# Design review: a nanobody against a Streptomyces winged helix-turn-helix protein

The target, a Streptomyces winged helix-turn-helix domain-containing protein (possibly a single domain of it): SVGVSSTVRPPLRYGDLELDETTYSVHRAGRTVELTPTEYALLRFLVRNAGRTVPKEQLLRHVWQYEHTPPESTVVETYISYLRRKLAALGPPLITTRRGVGYGLA

The starting nanobody (VHH): QVQLQESGGGLVQPGGSLRLSCAASGSLSSIDFMGWYRQPPGKQREWVATILTSGITNYADSVKGRFAISRDNAKNTVYLQMNDLKPEDTAVYYCNAYLKKGESWGQGTQVTVSS

Here is the predicted structure of the unmutated complex.
Amino acid sequence: SVGVSSTVRPPLRYGDLELDETTYSVHRAGRTVELTPTEYALLRFLVRNAGRTVPKEQLLRHVWQYEHTPPESTVVETYISYLRRKLAALGPPLITTRRGVGYGLA
Amino acid sequence: QVQLQESGGGLVQPGGSLRLSCAASGSLSSIDFMGWYRQPPGKQREWVATILTSGITNYADSVKGRFAISRDNAKNTVYLQMNDLKPEDTAVYYCNAYLKKGESWGQGTQVTVSS
């Protein structure tokens, strides 16, 4: 069964965005986007929840493994900003913000 | 906490030009980048152009080569120069800003391209 596990998985896709879950590479419209591991994890979580607005506390729990984070934490906002700028360099703005609710994909 | 005010819309003949302006005020350091969207009559709002604080610009395919986005940092104003206008460019044009903690939108300015 080892040979079965070598089957290439299709990339995770959203519009012109492709995430390779084996190599952790990301492409937008065919061009490489260089992401840190945290930025990749954040993007992957947003793509897996496409069509929904993801609350900040859910992002903290699933991307940063925080169980109890003060409301004043800015780590989510900081990484959304990093990711937004890197993606917007290559195409239309993709990440939406609903103030007081959370983040999603357009 | 960012206010955006668009201006420069109007009526223009096909092939004509307009320059839209978007003046930003408030907590300007919170802005990640700014851009323009438009909403044609009876259609959904669509992206037009983006300008990052680095100066990188991007455009929708439908406007590449005809529209140019630029920024005047001294005036905190983003411009959209629209050349070779076509009837399909008729829309309400909205300026927007992506903020660290939200999004801000202007009220829109009407552009009508009609013979």
């Amino acid at each position: 069964s080892v040979g079965v596990s070598s089957t290439v998985r299709p990339p995770l896709r959203y519009g012109d965005l492709e995430l390779d879950e084996t190599t952790y590479s990301v492409h937008r419209a065919g061009r490489t986007v260089e992401l840190t591991p945290t930025e990749y994890a954040l993007l992957r979580f947003l793509v897996r929840n496409a069509g929904r607005t993801v609350p900040k506390e859910q992002l903290l729990r699933h991307v940063w493994q925080y169980e109890h984070t003060p409301p004043e934490s800015t780590v989510v906002e900081t990484y959304i900003s990093y990711l937004r700028r890197k993606l917007a360099a290559l195409g239309p703005p993709l990440i939406t913000t609903r103030r007081g609710v959370g983040y999603g994909l357009a | 906490q960012v206010q955006l005010q668009e201006s420069g819309g109007g009526l223009v003949q096909p092939g004509g030009s307009l320059r839209l302006s978007c003046a930003a005020s408030g907590s300007l350091s919170s802005i990640d980048f700014m851009g323009w969207y438009r909403q044609p009559p009876g259609k959904q709002r669509e992206w037009v152009a983006t300008i990052l604080t680095s100066g990188i610009t991007n455009y929708a395919d439908s406007v590449k080569g005809r529209f140019a986005i630029s920024r005047d940092n001294a005036k905190n104003t983003v411009y959209l120069q629209m050349n070779d206008l076509k009837p399909e460019d008729t829309a309400v044009y909205y300026c927007n800003a992506y903020l660290k903690k939200g999004e801000s939108w202007g009220q829109g300015t009407q552009v009508t391209v009609s013979s």

The site covers a helical stretch of the target from E77 to L90, the G91–P93 loop, and the strand and loop from I95 to R99. It offers the positive charges of R84 and R85 beside a small nonpolar patch around A88, A89 and P93. The nanobody meets it with all three CDRs and framework residue W47. Numbering is sequential along each chain and follows no antibody scheme.

All structures and outcomes here are computed, so they are plausible predictions that no measurement has confirmed. Each variant is built on and compared with the reference, the best design so far, which is initially the starting nanobody.

## 1. D32E

In CDR1, D32 rests against target S81, hydrogen-bonds to it and forms a salt bridge with target R85. Predicted binding for D32E against the reference: worse.

E32 keeps the contacts with S81 but loses the salt bridge, and binder K101 loses its backbone hydrogen bond to target R99. The charge is unchanged, so the extra methylene probably misplaces the carboxylate. D32 stays.

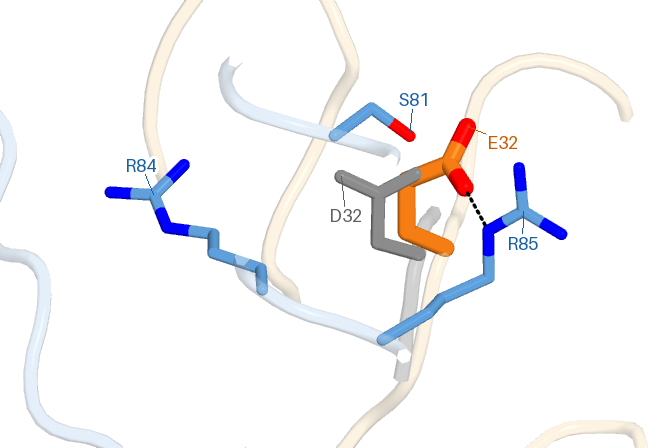
D32E beside target S81, R84 and R85, with the old side chain in gray, the new one in orange and target residues in blue. The close-ups each come from a single predicted structure, whose polar contacts are dashed; some don't hold up in repeat predictions, and the text doesn't count them.

## 2. F33D, N58L and E103T

F33 in CDR1 lies against target R84, A88 and P93. N58 in CDR2 hydrogen-bonds to the target backbone at A88 and A89. E103 in CDR3 pairs with target R84 and bonds to the backbone of target T97. The variant's modelled binding is judged far worse than the reference's.

The model cannot place it reliably, so its contacts are unknown. Putting a charge on the nonpolar patch is a plausible cause, though no swap is isolated. None is kept.

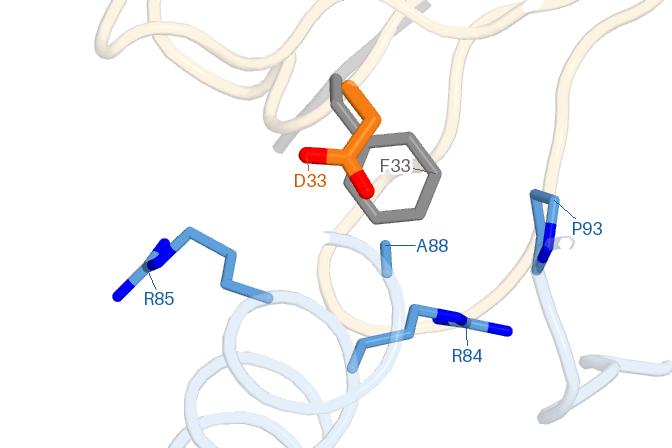
F33D laid onto the reference pose, with target R84, R85, A88 and P93.

## 3. T50W and L52Y

Within CDR2, T50 grazes target P93, while L52 covers target A88 and A89. For this variant, we'd expect binding to be far weaker than the reference's.

No dependable arrangement of the complex emerges. Two large aromatic rings may crowd a place where the proteins already sit close, and the pair is dropped.

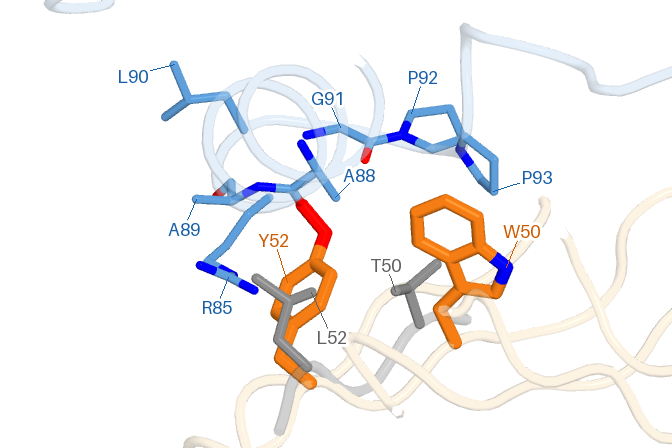
T50W and L52Y near target R85 and the stretch from A88 to P93.

## 4. F33D, Y98Q and K100Q

Binder F33 and CDR3's Y98 both contact target R84 and P93, and F33 also reaches target A88. Binder K100 sits near the like charge of target R85. Computed against the reference, the outcome is strongly negative for binding.

The binding geometry is uncertain. Losing both aromatic rings probably outweighs any relief from removing the lysine's charge. The reference stands.

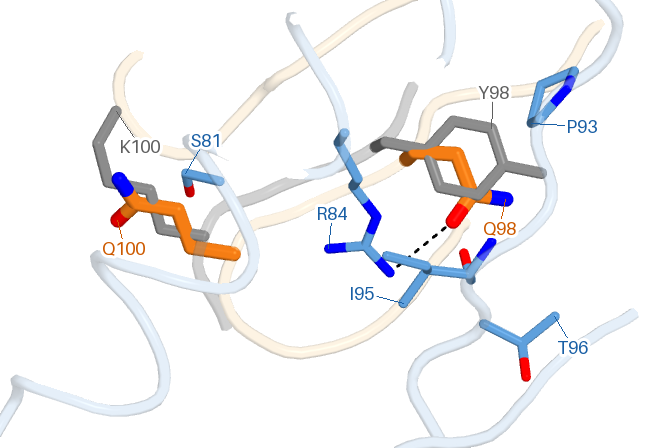
Y98Q and K100Q with target S81, R84, P93, I95 and T96.

## 5. Y98I

This swap replaces only the binder's Y98, which leans on target R84 and P93. The prediction relative to the reference: far worse binding.

The model finds no convincing placement. Isoleucine is hydrophobic too, so the loss suggests that tyrosine's reach or flat face matters, as it often does against arginine and proline. Y98 stays.

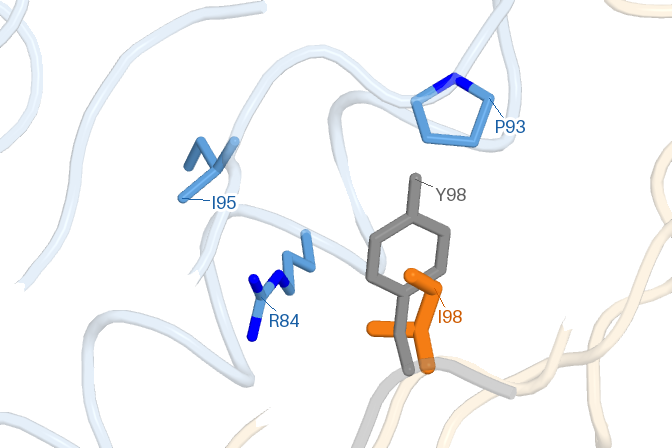
Y98I with target R84, P93 and I95.

## 6. L52I and G102A

Binder L52 sits over target A88 and A89, and G102 in CDR3 just brushes target T97. Set against the reference, the variant's predicted binding is judged far worse.

Both changes are chemically small, and there are no trustworthy contacts to explain the drop or assign it to either one. The reference is unchanged.

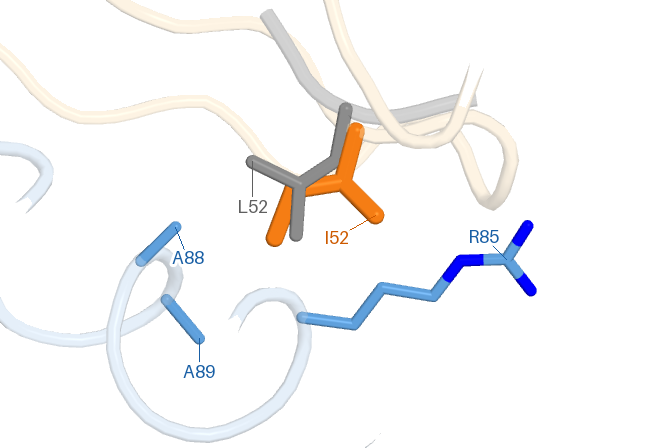
L52I with target R85, A88 and A89.

## 7. D32S

Binder D32 engages target S81 through a hydrogen bond and target R85 through its charge. With D32S, we'd expect weaker binding than the reference's.

S32 hydrogen-bonds to R85 but gives up the salt bridge and the hold on S81. Binder F33 leaves target P93, while binder K101 loses its bond to target R99 and meets target T74. Together with D32E, this suggests that both the charge and the length of aspartate count. D32 is retained.

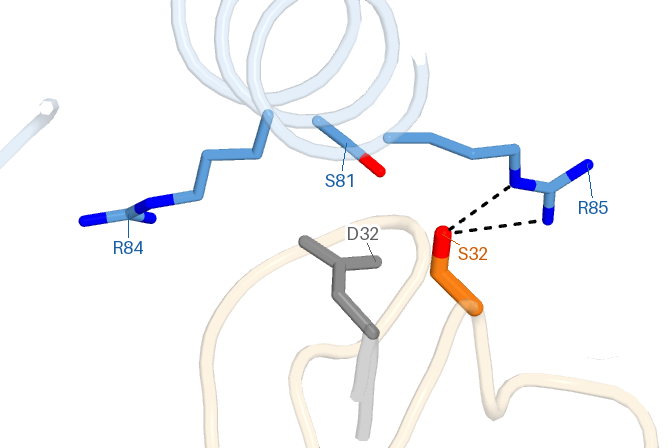
D32S with target S81, R84 and R85.

## 8. T50V and N58Y

Binder T50 lies at the edge of target P93, and binder N58 bonds to the target backbone at A88 and A89. The computed effect on binding, relative to the reference, is strongly negative.

The complex is too uncertain to read. Tyrosine may be too long to preserve the backbone bonding, or the threonine hydroxyl may matter. Neither swap goes forward.

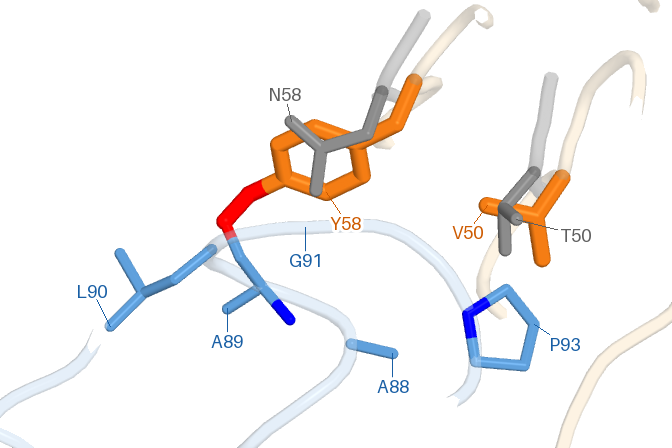
T50V and N58Y with target A88, A89, L90, G91 and P93.

## 9. E103T

Binder E103 makes a salt bridge with target R84 and a hydrogen bond to the backbone of target T97. Predicted binding for E103T versus the reference: about the same.

T103 only skims R84, and binder D32 fits less closely against target S81. Binder K100 also moves clear of target R85, which may offset the losses. The glutamate's bonds appear dispensable, but with no gain the reference keeps E103.

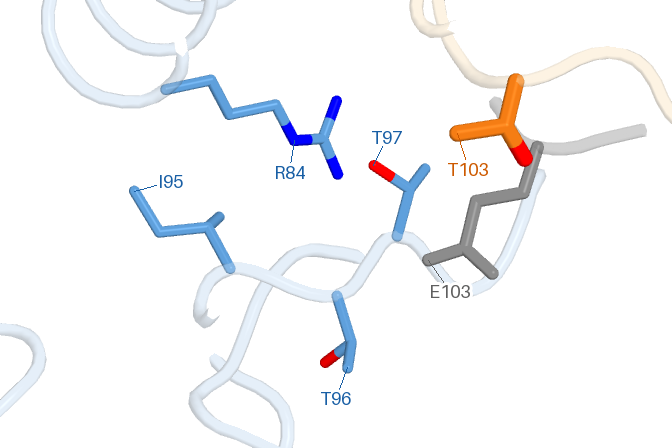
E103T with target R84, I95, T96 and T97.

## 10. Y98W and G102P

In CDR3, Y98 presses against target R84 and P93, and G102 makes glancing contact with target T97. Modelled binding comes out far worse than the reference's.

The nanobody has no reliable position on the target. The larger ring may fit poorly, or proline may force the loop into another shape. Both swaps are set aside.

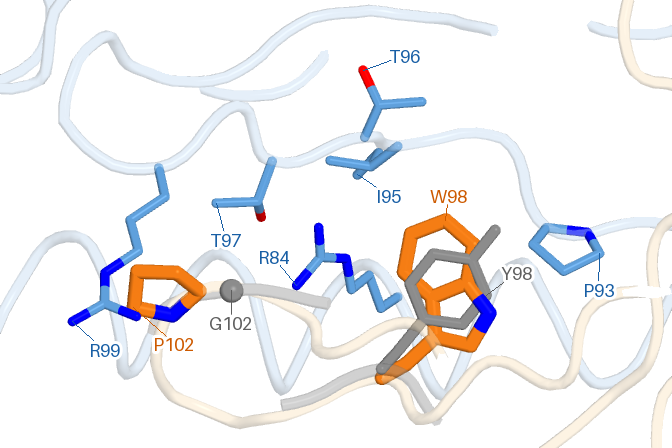
Y98W and G102P with target R84, P93, T97 and R99.

## 11. E103R

This swap reverses the charge of binder E103, the partner of target R84 and the target's T97 backbone. We'd expect binding to be far weaker than the reference's.

The model does not settle on a binding mode. Since neutral threonine is tolerated here, the lost salt bridge is an unlikely explanation alone. Repulsion from R84, or arginine's bulk, fits better. E103 stays.

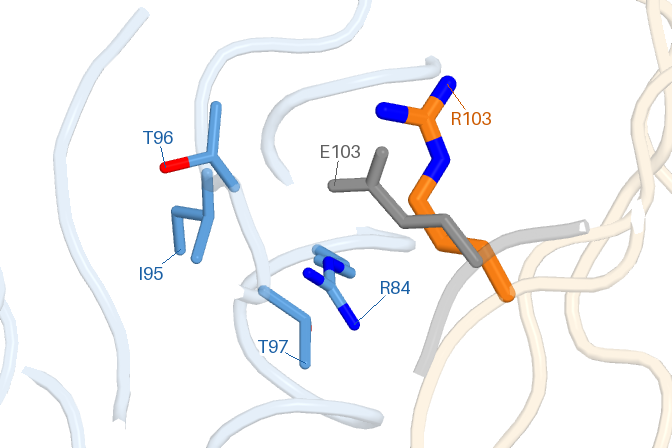
E103R with target R84, I95, T96 and T97.

## 12. L52F and Y98W

Binder L52 contacts target A88 and A89, and binder Y98 contacts target R84 and P93. Computed against the reference, enlarging both is strongly negative for binding.

W98 keeps the same partners, F52 adds target R85, and binder K100 reaches target S81. However, binder I56 leaves target A89, and binder K101 loses its bond to target R99. The larger rings may push their neighbors off the surface, and neither is kept.

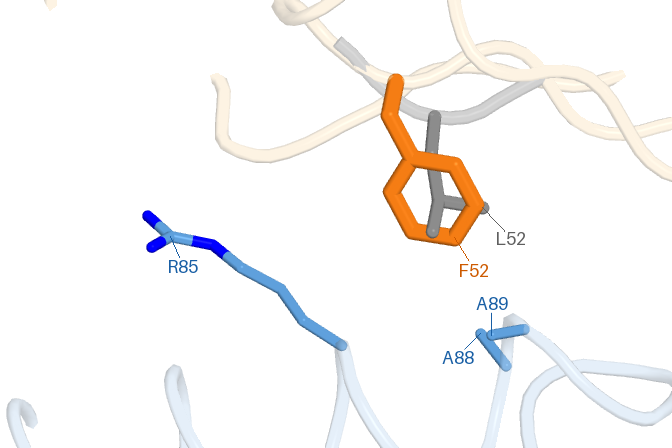
L52F with target R85, A88 and A89.

## 13. F33R and L52T

Binder F33 spans target R84, A88 and P93, next to binder L52 on target A88 and A89. The predicted result against the reference: far worse binding.

No credible interface is available to inspect. Arginine brings positive charge toward an already positive helix, and threonine offers less nonpolar surface, so either could contribute. The reference holds.

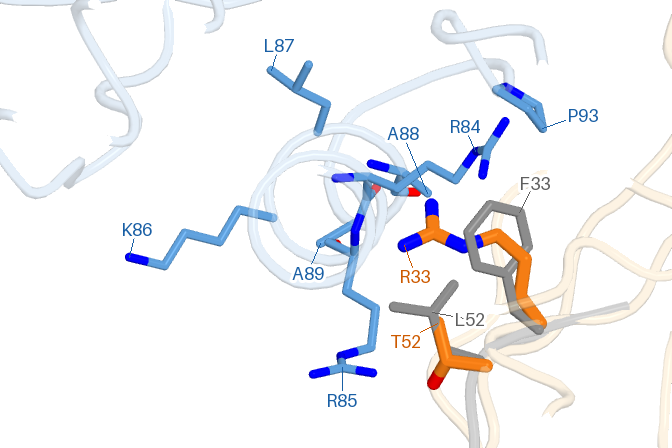
F33R and L52T laid onto the reference pose, with target R84 through A89 and P93.

## 14. F33L and L52F

Here the binder's phenylalanine on target R84, A88 and P93 trades places with its leucine on target A88 and A89. The variant's predicted binding is judged worse than the reference's.

L33 touches only target R84, and F52 shifts to target R85 and A88. Binder I56 and N58 both lose hold of target A89. I56 also lifts away in variant 12, which suggests that F52 disturbs the seating of CDR2. The pair is not adopted.

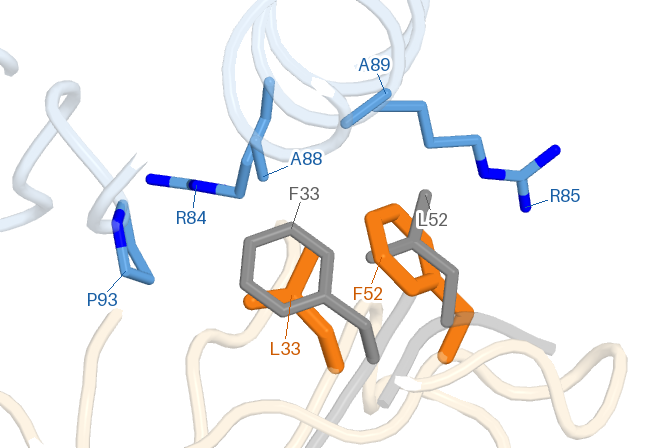
F33L and L52F with target R84, R85, A88, A89 and P93.

## 15. T50D and E103D

Binder T50 lightly touches target P93, while binder E103 reaches target R84 and the backbone of target T97. With aspartate at both positions, we'd expect far weaker binding than the reference's.

The pose is unresolved. Burying a charge near P93 could be costly, although the shorter acid at binder position 103 cannot be ruled out. Both swaps are dropped.

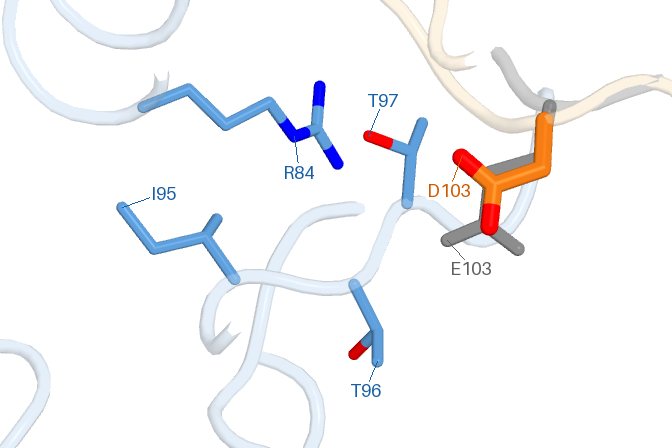
E103D laid onto the reference pose, with target R84, I95, T96 and T97.

## 16. F33L

Binder F33, lying across target R84, A88 and P93, becomes leucine with no accompanying swap. Computed against the reference, the outcome is positive for binding.

L33 keeps those partners. Target R84 now forms its salt bridge with binder D32 in place of binder E103, and binder K101 loses its bond to target R99. A smaller hydrophobic side chain may let CDR1 settle more comfortably against the helix. The comparison also points to L52F as the liability in variant 14. F33L is carried forward in the new reference.

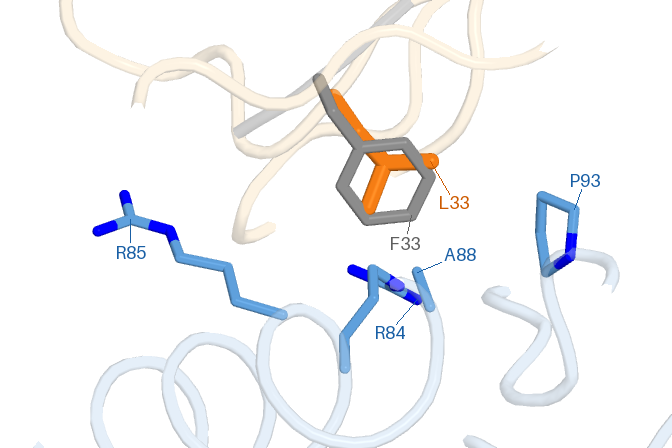
F33L with target R84, R85, A88 and P93.

## 17. T53D and K100P

T53 in CDR2 scarcely reaches target R85, and K100 in CDR3 holds a positive charge near that same arginine. Predicted binding against the F33L reference: better.

D53 forms a salt bridge with R85. P100 rests on target E77, and its backbone hydrogen-bonds to target Y103, while binder L52 slips off target A89. Replacing repulsion with attraction around R85 is a likely reason, and proline may also steady the loop. The contributions cannot be separated, and both swaps enter the reference.

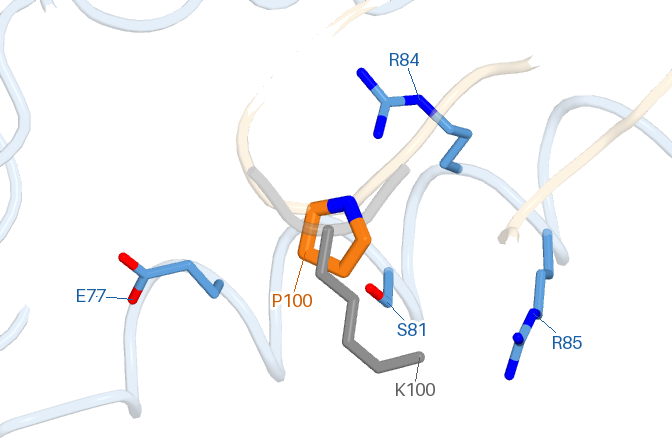
K100P with target E77, S81, R84 and R85.

## 18. L52I, N58T and G102E

Binder L52 now touches target R85 and A88, and binder N58 bonds to the target backbone at A88 and A89. Binder G102 grazes target T97 and R99. For this variant, we'd expect stronger binding than the updated reference's.

I52 keeps the leucine's partners and regains A89. T58 retains the bond to A88 and nestles against A89, while E102 lies along target R99. Binder D32 loses its contact and salt bridge with target R84.

Closer coverage of the alanines and an acid near R99 may both help, but no swap is isolated. L52I also appears in variant 6, so either G102A drives that loss or isoleucine's effect depends on its surroundings. All three swaps are kept.

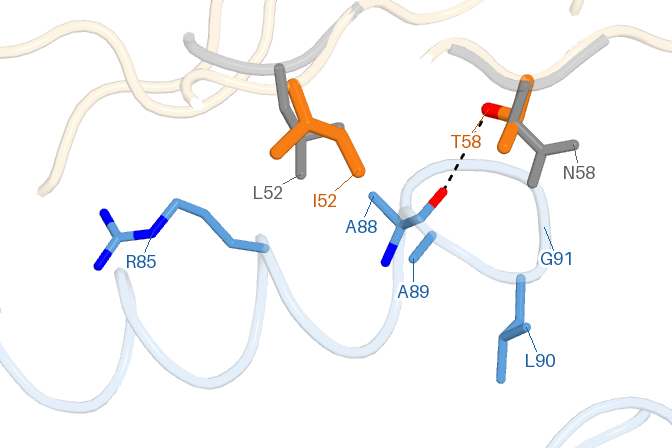
L52I and N58T with target R85, A88, A89, L90 and G91.

## The resulting design

The best design overall is variant 18: QVQLQESGGGLVQPGGSLRLSCAASGSLSSIDLMGWYRQPPGKQREWVATIIDSGITTYADSVKGRFAISRDNAKNTVYLQMNDLKPEDTAVYYCNAYLPKEESWGQGTQVTVSS

It carries F33L, L52I, T53D, N58T, K100P and G102E. Its predicted binding is far better than the starting nanobody's, and its interface is modelled with confidence.

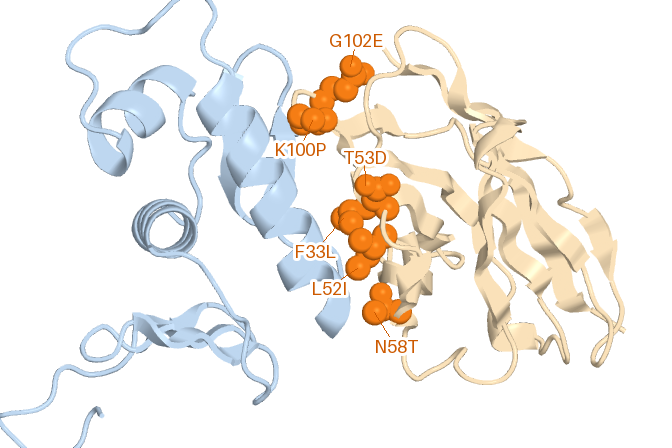
The whole final complex, with the target in pale blue, the binder in pale orange and side chains that differ from the start as orange spheres.

## What this target wants from a binder

The predictions favor a closely fitted nonpolar center. Binder L33 and Y98 share target R84 and P93, binder I52 covers target R85, A88 and A89, and binder W47, never varied, lies on the target's G91–P93 loop. Medium aliphatic side chains suit binder positions 33 and 52, and every variant that replaces Y98 fares far worse. Position 58 appears to suit a compact polar residue that can bond to the target backbone at A88.

Around that center, the predictions favor acidic or neutral residues facing the target's arginines. Aspartate at binder position 32 serves target S81 and R85 better than glutamate or serine does. Binder D53, P100 and E102 are supported only as parts of combinations, and the D53 salt bridge is not among the final model's main contacts. Along CDR3, the L99 backbone bonds to target R84, P100 and K101 meet target E77, and position 103 accepts glutamate or threonine.

On the binder, the predictions argue against arginine at 103, phenylalanine at 52 and isoleucine at 98. Charged residues at 33, large side chains at 58 and replacements for T50 also look risky, although that evidence comes entirely from variants with several swaps.